Editing a minibinder against a Shewanella lipocalin-like protein

The target is a lipocalin-like domain-containing protein from an uncultured Shewanella species, possibly one domain of it: MMKIQKESLINTYKLISLENRHVTGEITYPLGSDATGILNYTANGFYFIHLMANNRPFHKENNLLSGTLEEIERSYRSYFSYAGTFHIEDNDIIHHVTYSSLPNWANTDQRRTIKWNQKQLMLSAKNVYINNELVEPYVIWEPISTKSI

The starting design is a 92-residue minibinder: SEYVAQAIFYHNGEQLVLFLNEKQLEEFEKLYDAGEIEEVFDASRDVLDEKYEKGEVTKEQYDDFAEALDEYYELYKAGEASVFLVPLDNNN

In silico complex, binder last:
Amino acid sequence: MMKIQKESLINTYKLISLENRHVTGEITYPLGSDATGILNYTANGFYFIHLMANNRPFHKENNLLSGTLEEIERSYRSYFSYAGTFHIEDNDIIHHVTYSSLPNWANTDQRRTIKWNQKQLMLSAKNVYINNELVEPYVIWEPISTKSI
Amino acid sequence: SEYVAQAIFYHNGEQLVLFLNEKQLEEFEKLYDAGEIEEVFDASRDVLDEKYEKGEVTKEQYDDFAEALDEYYELYKAGEASVFLVPLDNNN
């Protein structure tokens, strides 16, 4: 039996949950409990991640890269995306980030620990401070095709 | 019903994935380690049949996967597909 490798992950996934798990056992949802998203890992070693809050209010005008400060802020806070190349290190995925809605992630590596729960792919980071709280962020994905049973 | 591994059938950037429990993995691992890959396809059909009988997949999922599995078997015989047997956790 081989070790976990790129082929273990090649698929397109829908978001099941984006959770901050707290040391107290509390779970909070930075994009709401009904957030949506898509993840893709490709055979040639690229990944694409989009995470979006549900029911995002429109801007007053259909004008790319524009809006009031309030419109821009709420639209930024309700969506994030990143993409790049990936490789596997034992039970971890290393996401090399090329494209990111948060500029600080561009040209960095983001490590995620792999865990399967039934047919759901759970990706997590270790203890991270977010809004002055120590959390473990979990992103829970499920393949969207009939080709994974 | 707890999954511990995947059988992965790969061709040209696309794949089928079959989740295996511990009992199923024991059989797959014997066949795979012995290089009896054609028998892995047979064992995979048995797993698919079991999932359908237990209501774990719909008729449409069963039909689609069975058809794809047959297609991948022909690709394997042609030397164009690969089969991987991988754990869900490298510590198992």

The site comprises the target's N-terminal segment (M1 to N11), a strand and turn (K115 to K119), and the C-terminal strand (around T146 to I149). At the start, binder strand 2 pairs with that C-terminal strand, binder strand 3 runs along the N-terminal segment, and the binder's tail reaches target W116. Nothing here is measured: the complexes are predicted, and each effect on binding is judged from how the modelled interface scores.

Each round edits the template, meaning the best design so far. Edited residues always belong to the binder, and the residues they touch belong to the target.

1. Q15R/F84Y/N90E. In strand 2, Q15 hydrogen-bonds to the backbone of target E7 and I10. F84 in strand 3 rests against M2 and E7, and N90 in the tail hydrogen-bonds to I4 and D90 of the target. The combination is predicted to be deleterious, and the template stays. R15 forms a salt bridge with E7, but Y84 has no lasting contact and E90 holds only K3. The new charge pair probably fails to repay these losses.

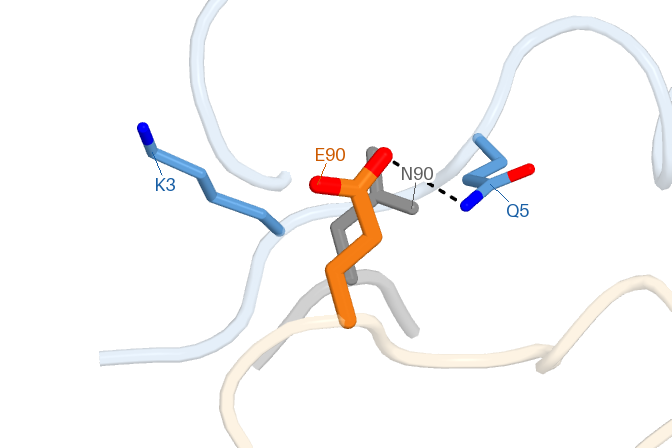
N90E near target K3 and Q5, with the old binder laid onto the new pose, the old side chain gray, the new one orange and target residues blue. Throughout, dashed lines are the polar contacts of just the one model drawn; the description keeps to bonds found in a majority of the models.

2. Y10L/E36K/N91D. Y10 in strand 1 leans on target A43, the loop residue E36 has no regular partner, and N91 in the tail only grazes the target. This variant scores above the template and replaces it. The pose shifts: L10 settles against target E7 and I10, D91 forms a salt bridge with K115, and binder Q15 gains hydrogen bonds to S8 and N11. K36 stays free. A compact hydrophobe beside an isoleucine and an acid beside a lysine are both plausible gains, but their shares cannot be separated.

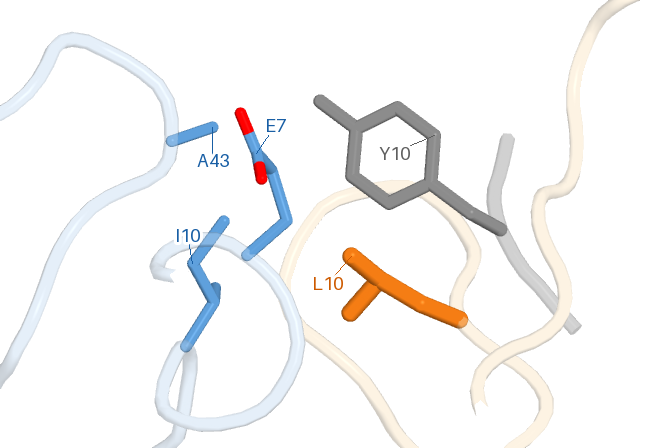
Y10L with target E7, I10 and A43.

3. D89W. The tail residue D89 lies against target K115 and hydrogen-bonds to the W116 backbone through both its main chain and its side chain. By the model, the variant is much less likely to bind, and it is dropped. W89 keeps the main-chain bond but loses the side-chain one, while binder L10 and Q15 let go of target I10 and N11. A bulky, uncharged ring seems to fit poorly where a small acid sits beside a lysine.

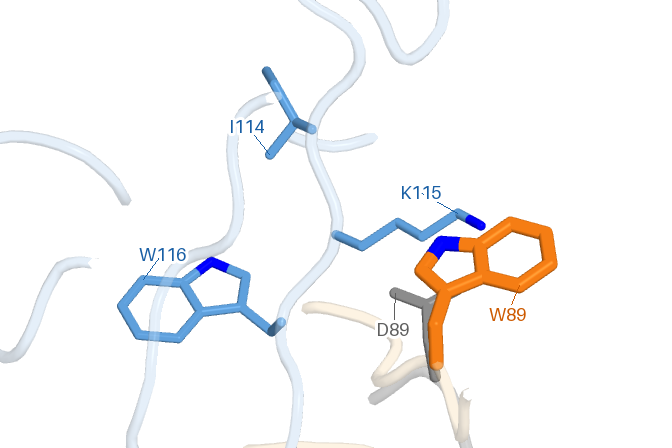
D89W with target I114, K115 and W116.

4. D63E. D63 in helix 3 makes no persistent contact with the target. The edit is predicted to be neutral and is not kept. E63 is equally unengaged, so a longer side chain with the same charge presumably changes little.

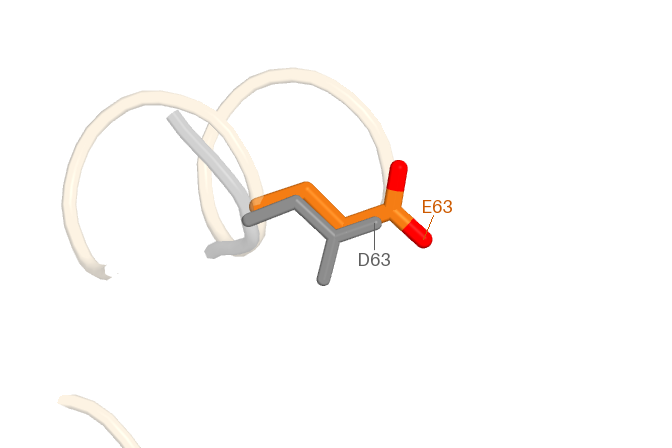
D63E, with no target residue close enough to draw.

5. L10F/V57A/L85G. L10 touches target E7 and I10, the loop residue V57 touches I149, and L85 in strand 3 touches M2. The result scores far below the template and is discarded. The model cannot place this binder reliably, so no new contacts can be read. Alanine and glycine remove hydrophobic surface, glycine tends to weaken a strand, and phenylalanine may crowd I10; any of these could be responsible.

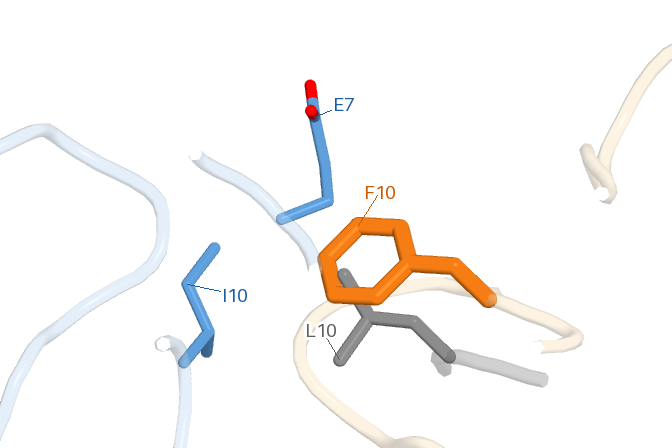
L10F with target E7 and I10.

6. A5R/L25F/D89Y. A5 in strand 1 brushes target M2, L25 in helix 1 presses against it, and D89 lies along K115 and W116. These edits are predicted to be strongly deleterious and are rejected. No dependable pose emerges. Two larger side chains may overfill the space around M2, and an aromatic ring at position 89 has already fared badly alone.

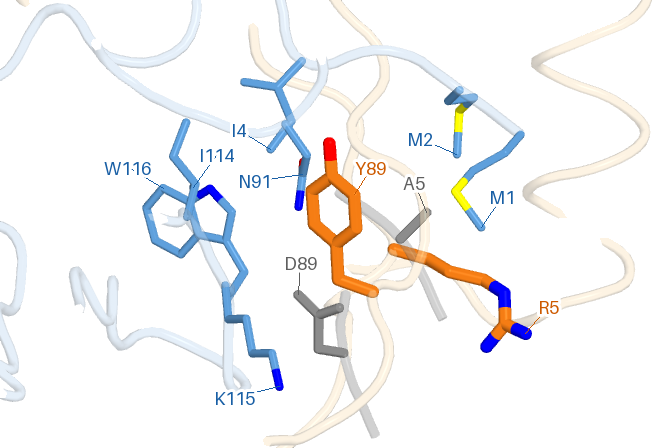
D89Y and A5R laid onto the earlier design's pose, near target M1, M2, I4, K115 and W116.

7. K51R/D64E/L85I. K51 in helix 2 lies against target I149, D64 in helix 3 forms a salt bridge with K147, and L85 contacts M2. The template is retained, as the variant scores far below it. R51 hardly reaches I149, E64 trades the salt bridge for a hydrogen bond to T146, and I85 holds M2 through the backbone instead of by packing. Each edit is conservative, yet each gives up a contact, which suggests that length and branching matter here as well as chemical class.

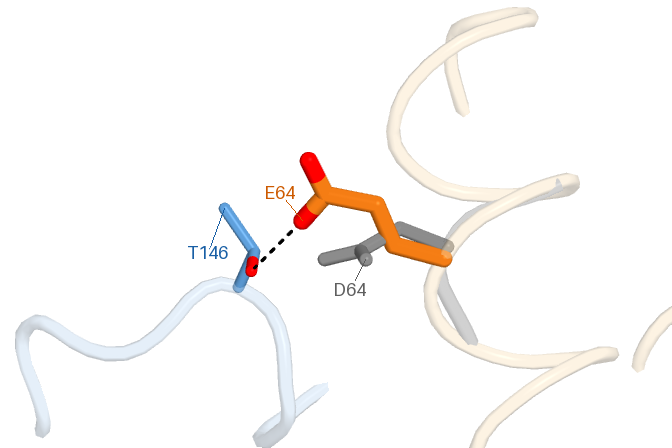
D64E beside target T146, with the old binder laid onto the new pose.

8. L25A. L25 in helix 1 sits against target M2. The edit is predicted to be beneficial, and the variant becomes the template. A25 only skims M2, but binder A5 now packs against that methionine, P87 reaches K3, and N90 hydrogen-bonds to the Q118 backbone. Binder Q6 and V86 lose touch with W116. The smaller side chain probably lets the target's N-terminus settle more comfortably, a reading consistent with the result for the variant carrying F25.

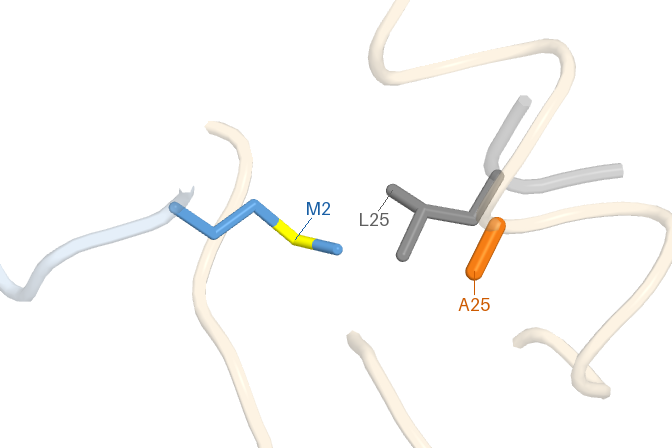
L25A with target M2.

9. E26K/Q61E/D63E. E26 in helix 1 and Q61 and D63 in helix 3 all lack stable target contacts. The variant scores level with the template, which stays. None of the new side chains finds a partner, so these changes of charge appear to fall outside the interface.

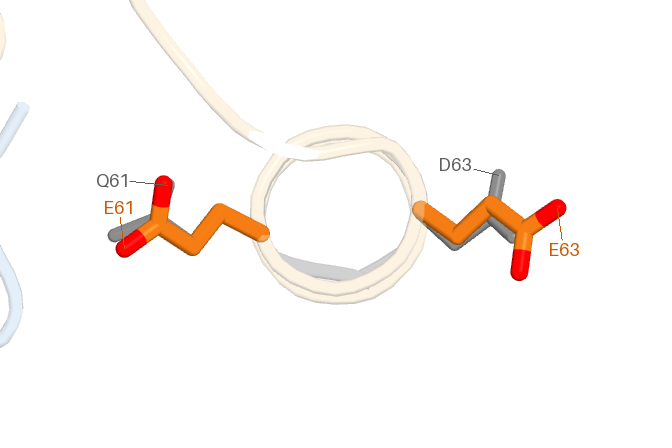
Q61E and D63E, with no target residue near enough to show.

10. A78K. A78 in helix 3 does not engage the target. By the model, binding is about as likely as before, and the edit is left out. K78 is also unengaged. Binder Q15 picks up backbone bonds to target S145 and K147, with no evident benefit.

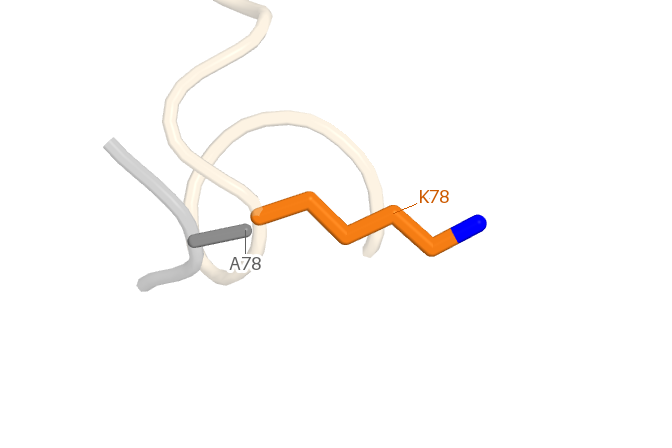
A78K, with no target residue within drawing range.

11. F19V/Y32T/A68N. F19 in strand 2 lies against target K119, S148 and I149 and pairs with the I149 backbone. Y32 in helix 1 hydrogen-bonds to Q5, and A68 in helix 3 just reaches K147. The predicted effect is severely deleterious, so the template stands. The binder's position becomes uncertain. Valine offers much less surface than phenylalanine, and threonine is probably too short to reach Q5, but neither edit is tested alone.

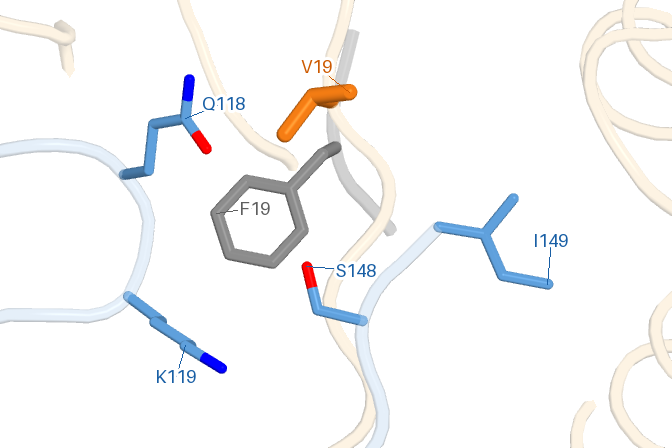
F19V with target Q118, K119, S148 and I149.

12. F28L. F28 in helix 1 has no sustained target contact. The edit is neutral in the prediction and is not carried forward. L28 likewise stays off the target, and the small contact gains and losses elsewhere seem to cancel.

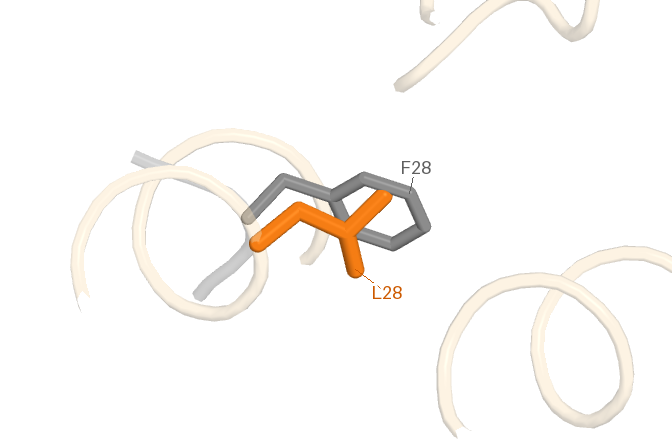
F28L, with no target residue close enough to appear.

13. F19R/F84Y/N90E. F19 covers target K119, S148 and I149, F84 now lies along Q5, E7 and S8, and N90 hydrogen-bonds to Q118. The variant scores below the template and is set aside. R19 keeps the strand pairing and bonds to S148, but brings a positive charge close to K119. Y84 keeps the same neighbours, whereas E90 loses Q118. Repulsion and the lost hydrogen bonds are both credible causes, especially as F84Y/N90E also appears in round 1.

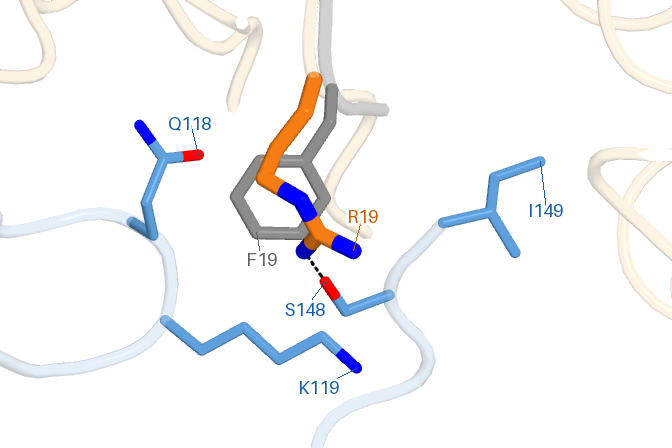
F19R with target Q118, K119, S148 and I149.

14. Q61E. Q61 in helix 3 has no consistent partner on the target. The score is essentially unchanged, and so is the template. E61 makes no lasting contact either, in agreement with round 9.

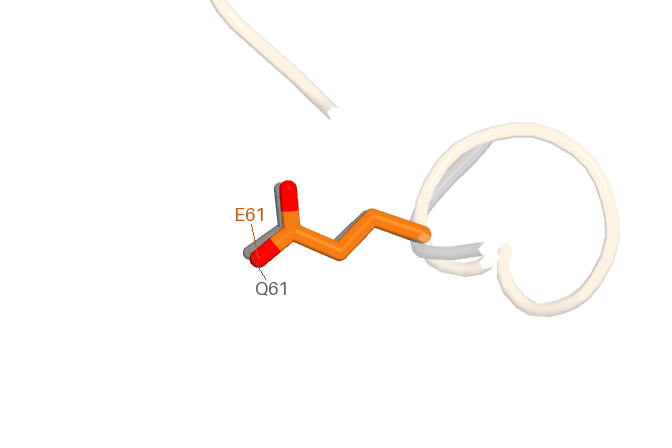
Q61E, with no target residue near enough to draw.

15. L16I/D33M/D64I. L16 in strand 2 rests on target K147, which D64 touches only lightly in this template, and D33 in helix 1 grazes M1. The model makes this variant far less likely to bind, and it is not adopted. I16 and I64 both contact K147 and M33 still grazes M1, but binder A5, E29 and P87 lose their packing against M2 and K3. Removing the acid beside K147 may contribute, though the local contacts do not explain so large a drop.

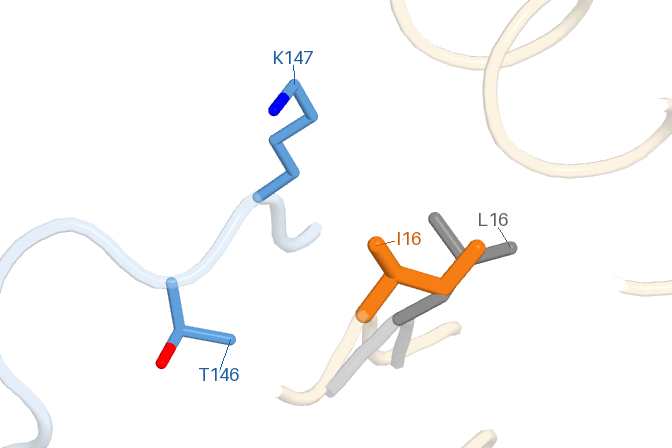
L16I with target T146 and K147.

16. P87D/L88A/D91N. P87 in strand 3 sits against target M2 and K3, L88 in the tail against W116 and Q118, and D91 lightly against K115. The variant falls far below the template in score and is dropped. The model finds no trustworthy arrangement for the complex. The likely cost is the combined loss of a rigid proline, hydrophobic cover for W116 and a negative charge near K115.

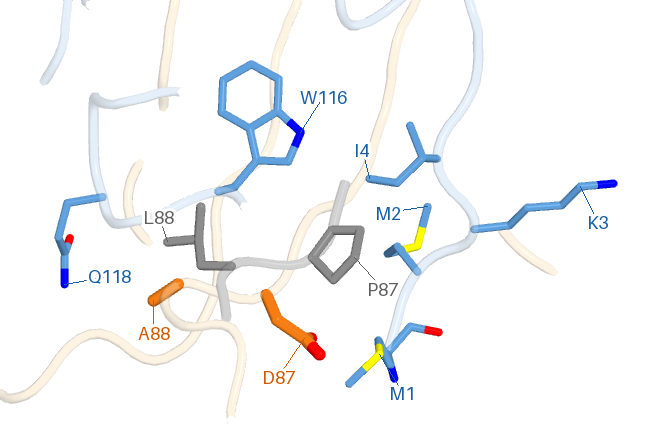
P87D and L88A with target M1, M2, K3, I4, W116 and Q118.

17. Y3E/A7I/V40I. Y3, in the binder's opening loop, hydrogen-bonds through its backbone to target Q118. A7 in strand 1 and V40 in helix 2 make no regular target contact. Together the edits are predicted to be beneficial, and they enter the template. None of the new residues holds the target, although binder Q15 gains backbone bonds to S145 and K147, and D91 gains one to N117. Since the same Q15 bonds arise in neutral rounds, the contacts do not fully explain the gain. The isoleucines may improve the binder's own packing.

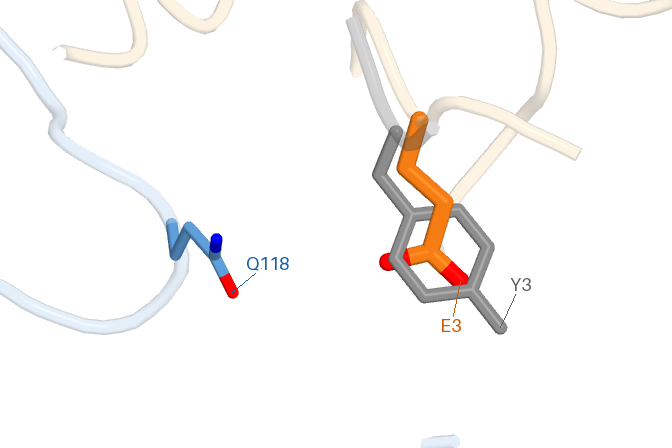
Y3E with target Q118.

The best design overall is the product of round 17. It carries Y3E/A7I/Y10L/L25A/E36K/V40I/N91D and scores far above the start, with a confidently predicted interface: SEEVAQIIFLHNGEQLVLFLNEKQAEEFEKLYDAGKIEEIFDASRDVLDEKYEKGEVTKEQYDDFAEALDEYYELYKAGEASVFLVPLDNDN

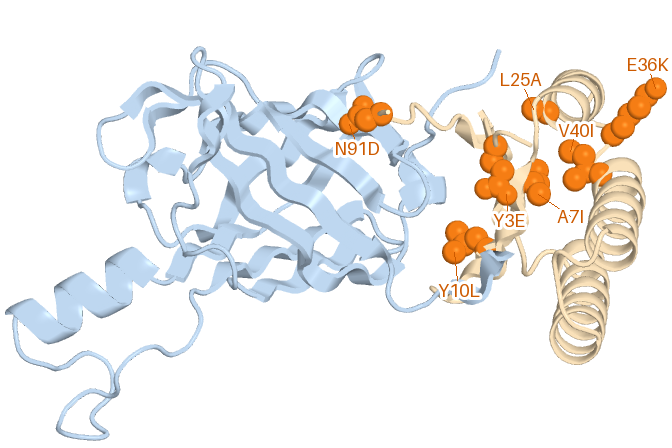
The final complex, with the target pale blue, the binder pale orange and the side chains that differ from the start as orange spheres.

The predictions favor a binder that pairs a strand with the target's C-terminus and holds the segments on either side. Binder Q15, V17 and F19 supply the backbone pairing from target S145 to I149, while L18, F19, K51, V57 and F65 surround I149 with nonpolar surface. The favored designs keep phenylalanine at 19, where a positive charge would meet target K119, and aspartate at 64, within reach of K147.

Along the target's N-terminal segment, the model favors close fit over bulk: alanine at binder positions 5 and 25, with L85 and P87 against target M2, and leucine at 10 against I10. Binder Q15 and Y32 add hydrogen bonds, and F84 lies along target Q5 to S8. In the tail, the favored pattern is L88 on target W116, N90 bonded to Q118, and aspartates at 89 and 91 beside K115.

The clearest thing to avoid is a large aromatic residue at binder position 89. Crowding target M2, trimming the hydrophobic contacts and replacing binder D64 or N90 also accompany poorer predictions, though only in grouped edits. The changes tried at binder positions 26, 28, 61, 63 and 78 make little predicted difference.